# Changing an antibody Fv against an AMP-binding enzyme C-terminal domain protein

The target is an AMP-binding enzyme C-terminal domain-containing protein from a marine sediment metagenome.

Target (residues unprefixed): MDEDGYITIVDRTKDMIIVSGYKVFSVEVDDKLNKHPAIELCSTVGLPDPDRPGSEIVKLYVLLKKGFEASEETKTDILKFAQENLAKYKVPKIIEILEELPLTSIGKVDKKLLRNK

Starting Fv (heavy chain H:, light chain L:, each numbered sequentially): VH: EVQLQESGPSLVKPSQTLSLTCSVTGDAVSAYLRSWIRKFPGNKLEYMGYINPKGKLYYHPSLKSRISITRDTSKNQYYLQLNSVTTEDTATYYCARGNLDYWGQGTSVTVSS VL: DIVLTQSPATLSVTPGDSVSLSCRASQSIRIHLHWYQQKSHESPRLLIKYIVILESGIPSRFSGSGSGTDFTLSINSVETEDFGMYFCQQDKTDPETFGGGTKLEIK

All structures and outcomes here are computed predictions, not experimental measurements.

## Round 1: L:V52N

Is the L:V52N variant predicted to retain less affinity than the reference, the best design so far?

Result: Yes, far less, so the starting design remains the reference. In CDR-L2, L:V52 rests against target L103 and G107; with asparagine, no reliable binding arrangement emerges. A polar amide probably suits this nonpolar patch poorly.

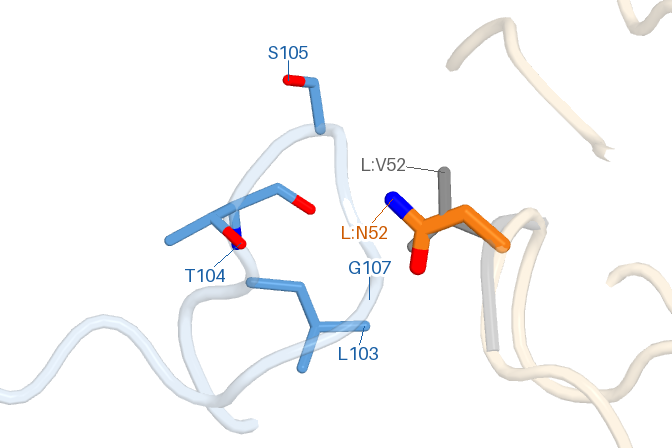
L:V52N overlaid on the earlier pose, with the old side chain gray, the new one orange and target L103, T104, S105 and G107 blue. Throughout, dashed lines are the polar contacts of just the one model drawn; the text goes by what most predictions agree on, which may be fewer bonds.

## Round 2: H:N99D

A binder must be at least as good as the reference. Is H:N99D expected to clear that bar?

Result: No, it falls short. H:N99, in CDR-H3, hydrogen-bonds to target E40 and the K66 backbone. Aspartate keeps no stable contact, and the Fv docks differently, plausibly because E40 repels the new charge.

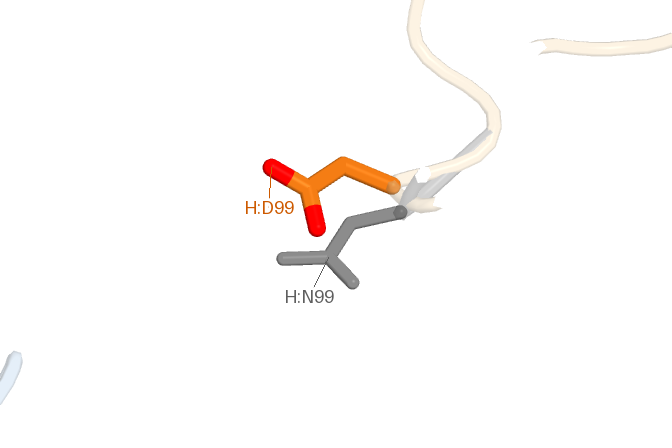
H:N99D, with the old binder overlaid on the new pose.

## Round 3: H:L33I/L:K49S/L:S56G

Is the predicted effect of H:L33I/L:K49S/L:S56G on affinity positive, negative or null?

Result: Strongly negative, and the complex cannot be modelled with confidence. In the reference, H:L33 (CDR-H1) lies against target K66 and G67, framework L:K49 forms a salt bridge with E40, and L:S56 (CDR-L2) makes no lasting contact. Losing the bridge may matter, but no change is isolated.

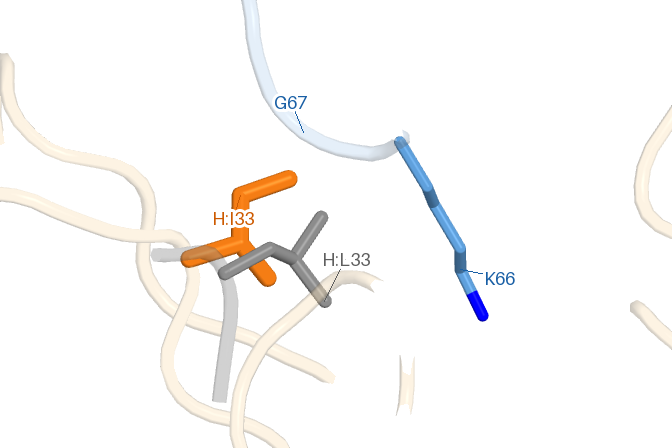
H:L33I with target K66 and G67.

## Round 4: H:N99S

Is the H:N99S variant predicted to bind more strongly than the reference?

Result: No, far more weakly, and its placement is uncertain. Serine is uncharged but shorter than asparagine, so it may be unable to reach both target E40 and the K66 backbone.

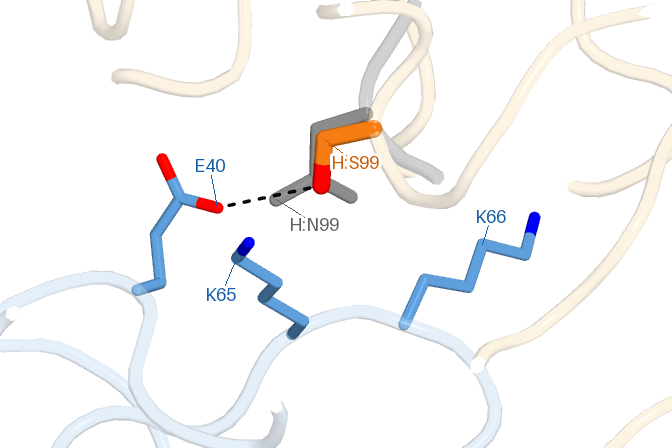
H:N99S with target E40, K65 and K66.

## Round 5: H:N52S

If built, would the H:N52S variant be expected to beat the reference at binding?

Result: Most likely, yes, and it becomes the reference. H:N52, in CDR-H2, touches target G67 and hydrogen-bonds to its backbone, whereas serine only grazes it. The contacts do not explain the gain.

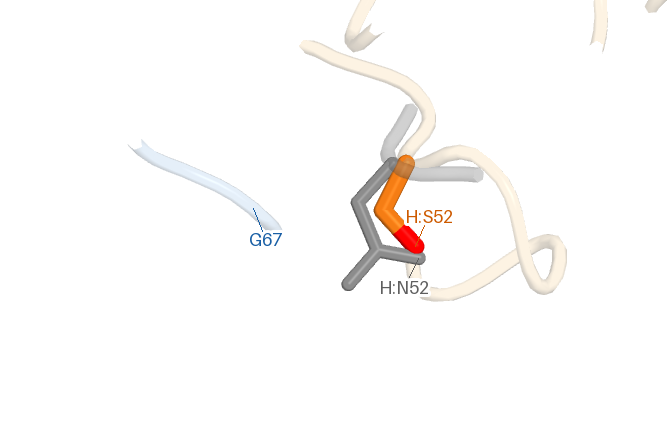
H:N52S with target G67.

## Round 6: L:I31M

If the reference acquires L:I31M, which way does predicted binding move?

Result: Upward, and the change is kept. At this CDR-L1 position, isoleucine contacts target E100, while methionine also reaches L103. Its longer, flexible side chain probably adds useful hydrophobic packing.

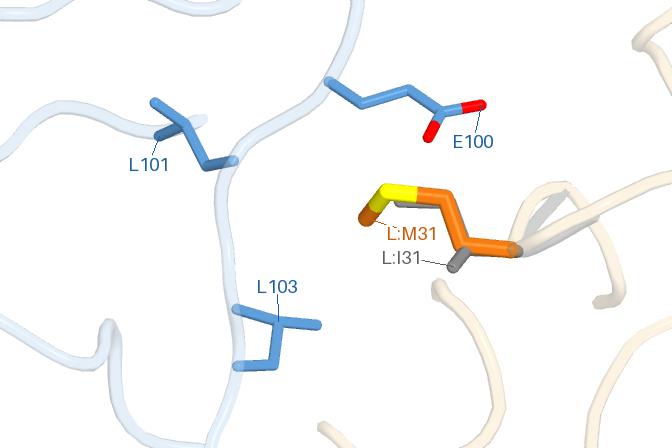
L:I31M with target E100, L101 and L103.

## Round 7: H:L33E

Does the H:L33E variant retain less predicted affinity than the reference?

Result: Yes, it retains less. Glutamate forms a salt bridge with target K66 but gives up leucine's contact with G67. K66 also gains contact with L:D91 while losing H:Y50 and its bridge to L:D94, and H:R97 comes near the similarly charged target K65. The new bridge apparently does not repay these costs.

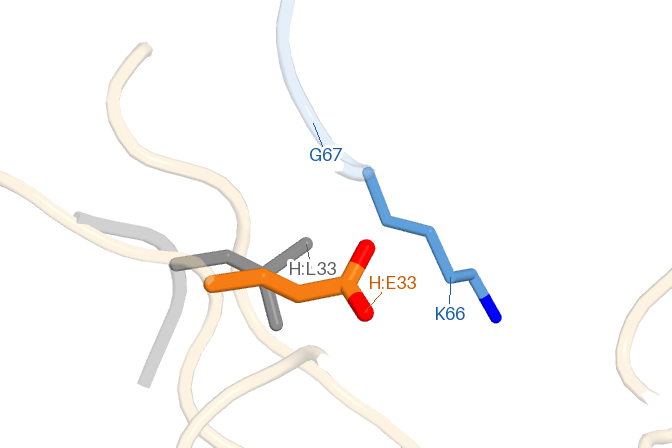
H:L33E with target K66 and G67.

## Round 8: L:M31E

Is L:M31E expected to meet the standard the reference sets for binding?

Result: No, it falls far short. Methionine lies against target E100 and L103, while glutamate yields no dependable complex. An acid is probably repelled by E100 and poorly matched to L103.

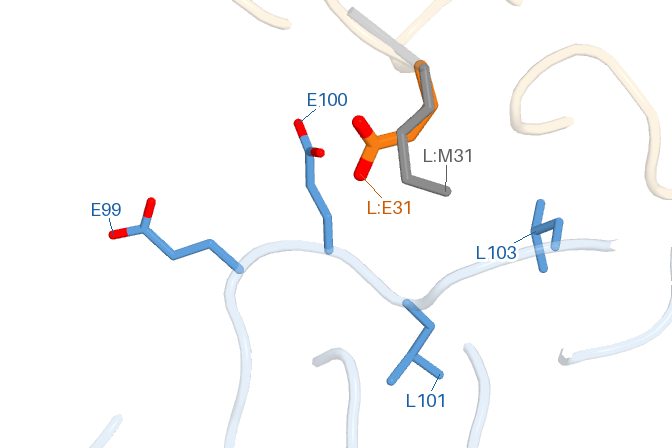
L:M31E overlaid on the earlier pose, with target E99, E100, L101 and L103.

## Round 9: H:Y32W/H:L33W/L:M31Y

Is the computed effect of H:Y32W/H:L33W/L:M31Y on affinity positive, negative or null?

Result: Strongly negative, with no convincing docked structure. All three original residues touch the target: H:Y32 (CDR-H1) at P37 and K65, H:L33 at K66 and G67, and L:M31 at E100 and L103. The bulkier replacements may crowd the interface, though none can be blamed individually.

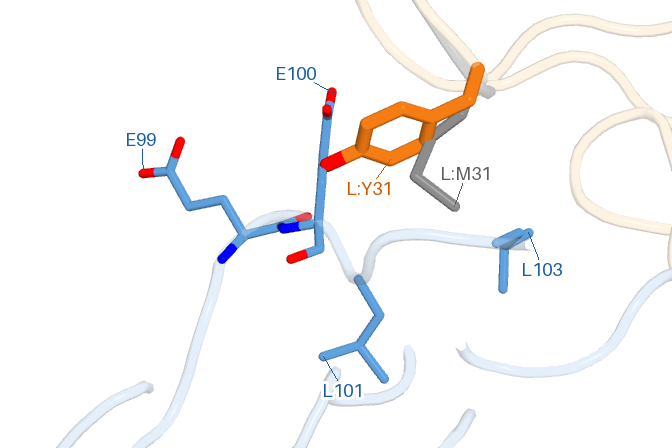
L:M31Y overlaid on the earlier pose, with target E99, E100, L101 and L103.

## Round 10: H:A31I/H:L33E/L:H32R

Is the H:A31I/H:L33E/L:H32R variant modelled as a stronger binder than the reference?

Result: Yes, far stronger, and all three changes are carried forward. In CDR-H1, H:I31 settles against target P37, which alanine only brushes. H:E33 keeps leucine's contacts with K66 and G67 and adds a hydrogen bond to the G67 backbone. In CDR-L1, L:R32 trades histidine's hydrogen bond to E100 for faint contact with L63, K66 and E99.

Elsewhere, H:Y32 takes over target F68 from H:P53, and H:K54 gains a salt bridge with E69. Again H:Y50 and L:D94 lose their interactions with K66, and H:R97 approaches K65. Since H:L33E alone is unfavorable, the gain presumably needs one or both of its companions.

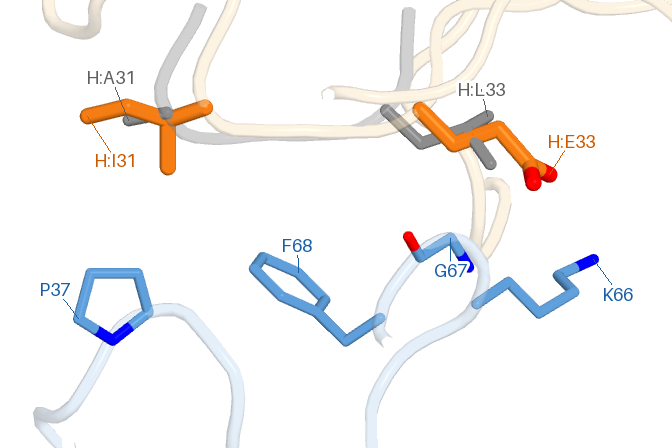
H:L33E and H:A31I with target P37, K66, G67 and F68.

## Round 11: H:N99D

Assuming H:N99D were built into the current reference, would it be expected to bind better?

Result: Probably not; it would fall short. H:N99 now sits against target K65 and K66. Aspartate preserves the K65 contact and the hydrogen bond to the K66 backbone, but puts negative charge beside E40. Repulsion would fit round 2 as well.

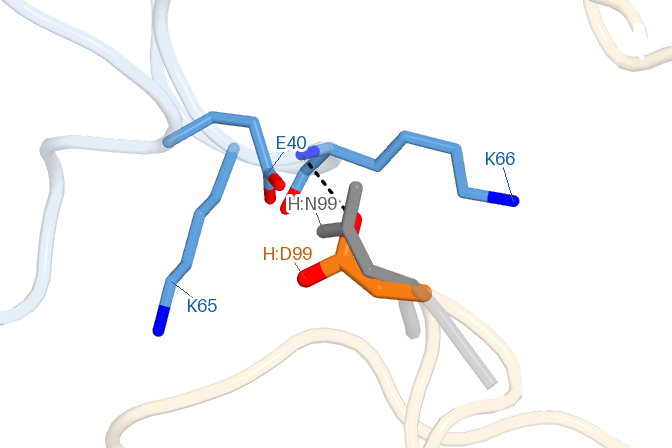
H:N99D with target E40, K65 and K66.

## Round 12: H:A28P

Suppose the reference acquires H:A28P. Where does predicted binding go?

Result: Probably nowhere; it stays about level, and the change is not kept. Neither residue at this CDR-H1 position contacts the target consistently, and the loop seems to tolerate proline's rigidity.

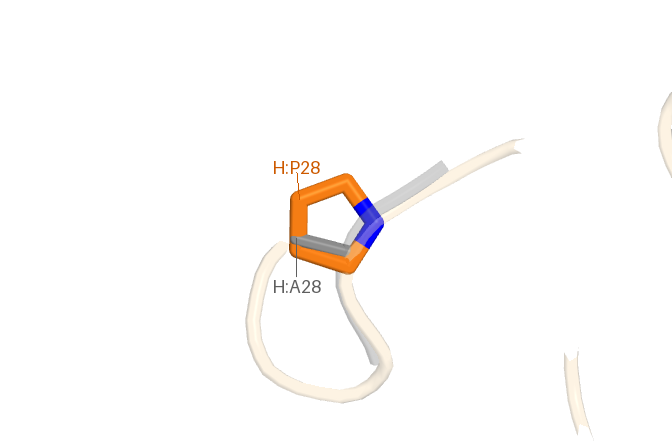
H:A28P, with no target residue near enough to draw.

## Round 13: H:I31W

Is the H:I31W variant computed to retain less affinity than the reference?

Result: Yes, it retains less. Tryptophan loses isoleucine's packing against target P37 and only skims F68, while H:Y32 loses its own F68 contact. The large ring probably fits poorly and disturbs its neighbor.

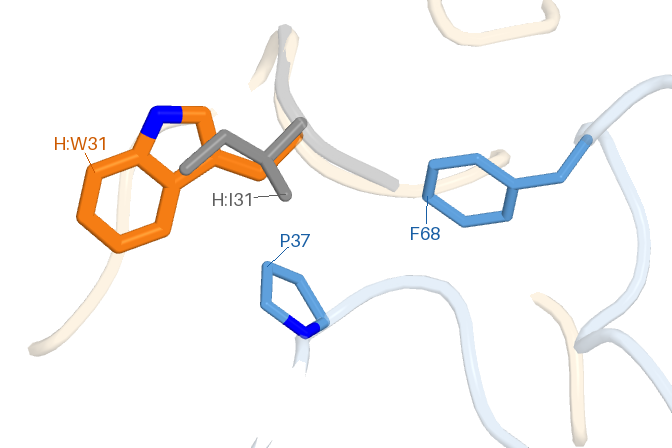
H:I31W with target P37 and F68.

## Round 14: L:R30H

With the reference's predicted binding as the bar, does L:R30H clear it?

Result: No, it falls short. L:R30, in CDR-L1, lies along target E100 and forms a salt bridge with it. Histidine still touches E100 but offers a hydrogen bond instead, and H:I31 loses contact with P37. Arginine's reach and dependable positive charge likely matter here.

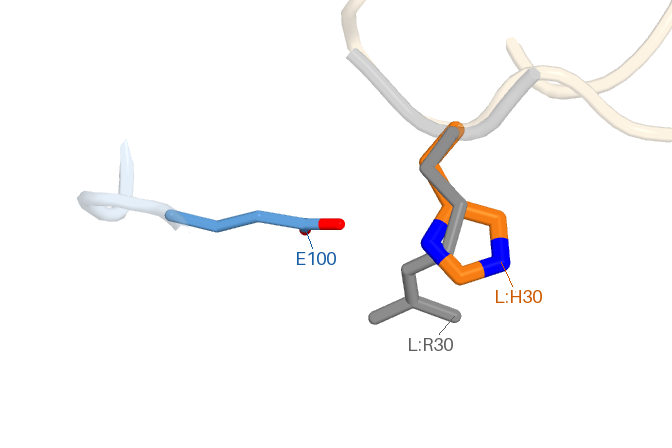
L:R30H with target E100.

## Round 15: L:R32G

Is the modelled effect of L:R32G on affinity positive, negative or null?

Result: Strongly negative. Arginine only brushes target L63, K66 and E99; glycine makes no lasting contact, and H:K54 loses its bridge to E69. These contacts hardly explain so large a drop. Glycine may loosen the loop, or the charge may help near acidic E99.

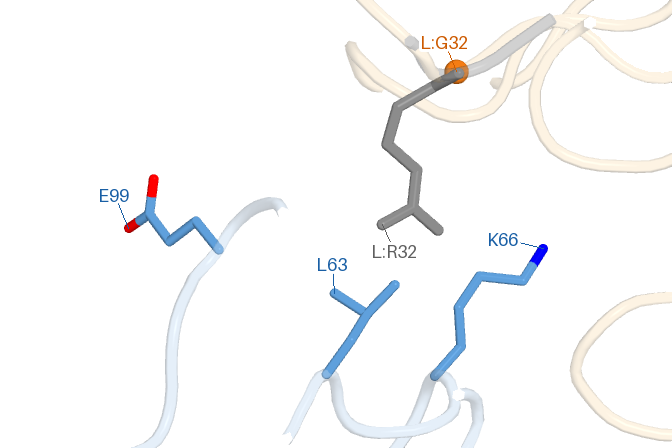
L:R32G with target L63, K66 and E99.

## Round 16: H:N99L/L:I53F/L:D91E

Is the H:N99L/L:I53F/L:D91E variant predicted to be a stronger binder than the reference?

Result: No, far weaker. H:L99 loses asparagine's hydrogen bond to the target K66 backbone. L:F53, in CDR-L2, keeps L41 and L103 but loses G107. L:E91, in CDR-L3, scarcely reaches K66, with which aspartate forms a salt bridge.

Elsewhere, H:G98 loses its hydrogen bond to K66, H:I31 leaves P37, H:E33 swaps its G67 hydrogen bond for a K66 salt bridge, and L:R32 bonds to the E99 backbone. Disruption around K66 is a plausible cause, but the changes are not tested separately.

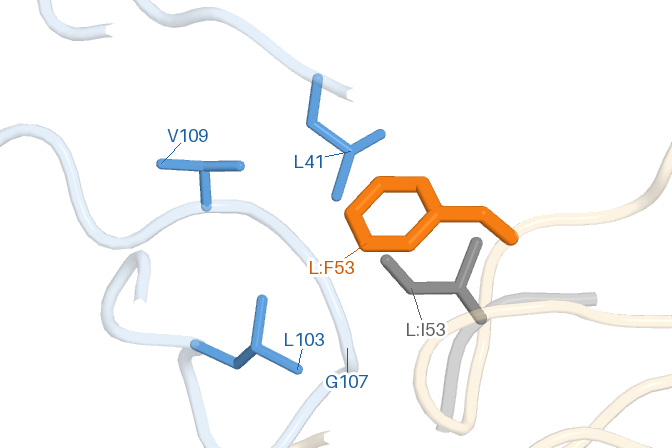
L:I53F with target L41, L103, G107 and V109.

## What this target wants from a binder

The best design comes from round 10 and carries H:A31I/H:L33E/H:N52S/L:I31M/L:H32R. It is predicted to bind far better than the start, with a confidently modelled interface.

Final Fv: VH: EVQLQESGPSLVKPSQTLSLTCSVTGDAVSIYERSWIRKFPGNKLEYMGYISPKGKLYYHPSLKSRISITRDTSKNQYYLQLNSVTTEDTATYYCARGNLDYWGQGTSVTVSS VL: DIVLTQSPATLSVTPGDSVSLSCRASQSIRMRLHWYQQKSHESPRLLIKYIVILESGIPSRFSGSGSGTDFTLSINSVETEDFGMYFCQQDKTDPETFGGGTKLEIK

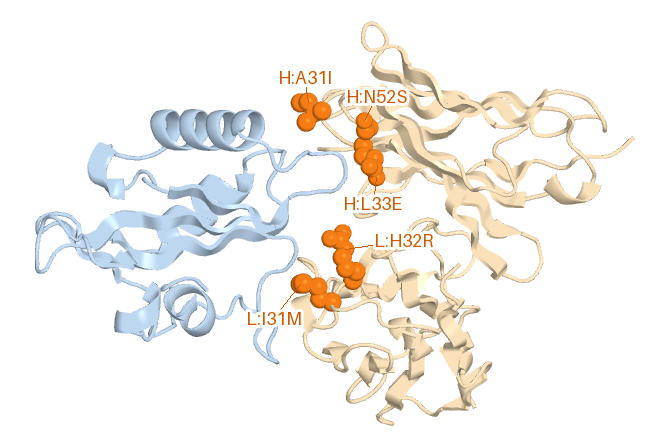
The final complex, with the target pale blue, the binder pale orange and side chains that differ from the start as orange spheres.

The predictions favor surrounding target K66 with polar partners: acidic L:D91 and L:E96 for its charge, and H:G98 and H:N99 for hydrogen bonds. Nearby, H:I31 and aromatic H:Y32 cover P37. H:E33 is favored only in company with H:I31 and L:R32, and serine is preferred to asparagine at H:52.

The favored design meets target acids with basic side chains: L:R30 at E100, L:K49 at E40, and H:K54 at E69 and E73. Nonpolar L:M31, L:V52 and L:I53 gather around L103, while L:Y50 covers E40 and L63.

The predictions argue against acids at H:99 or L:31, serine at H:99, asparagine at L:52, tryptophan at H:31, histidine at L:30 and glycine at L:32.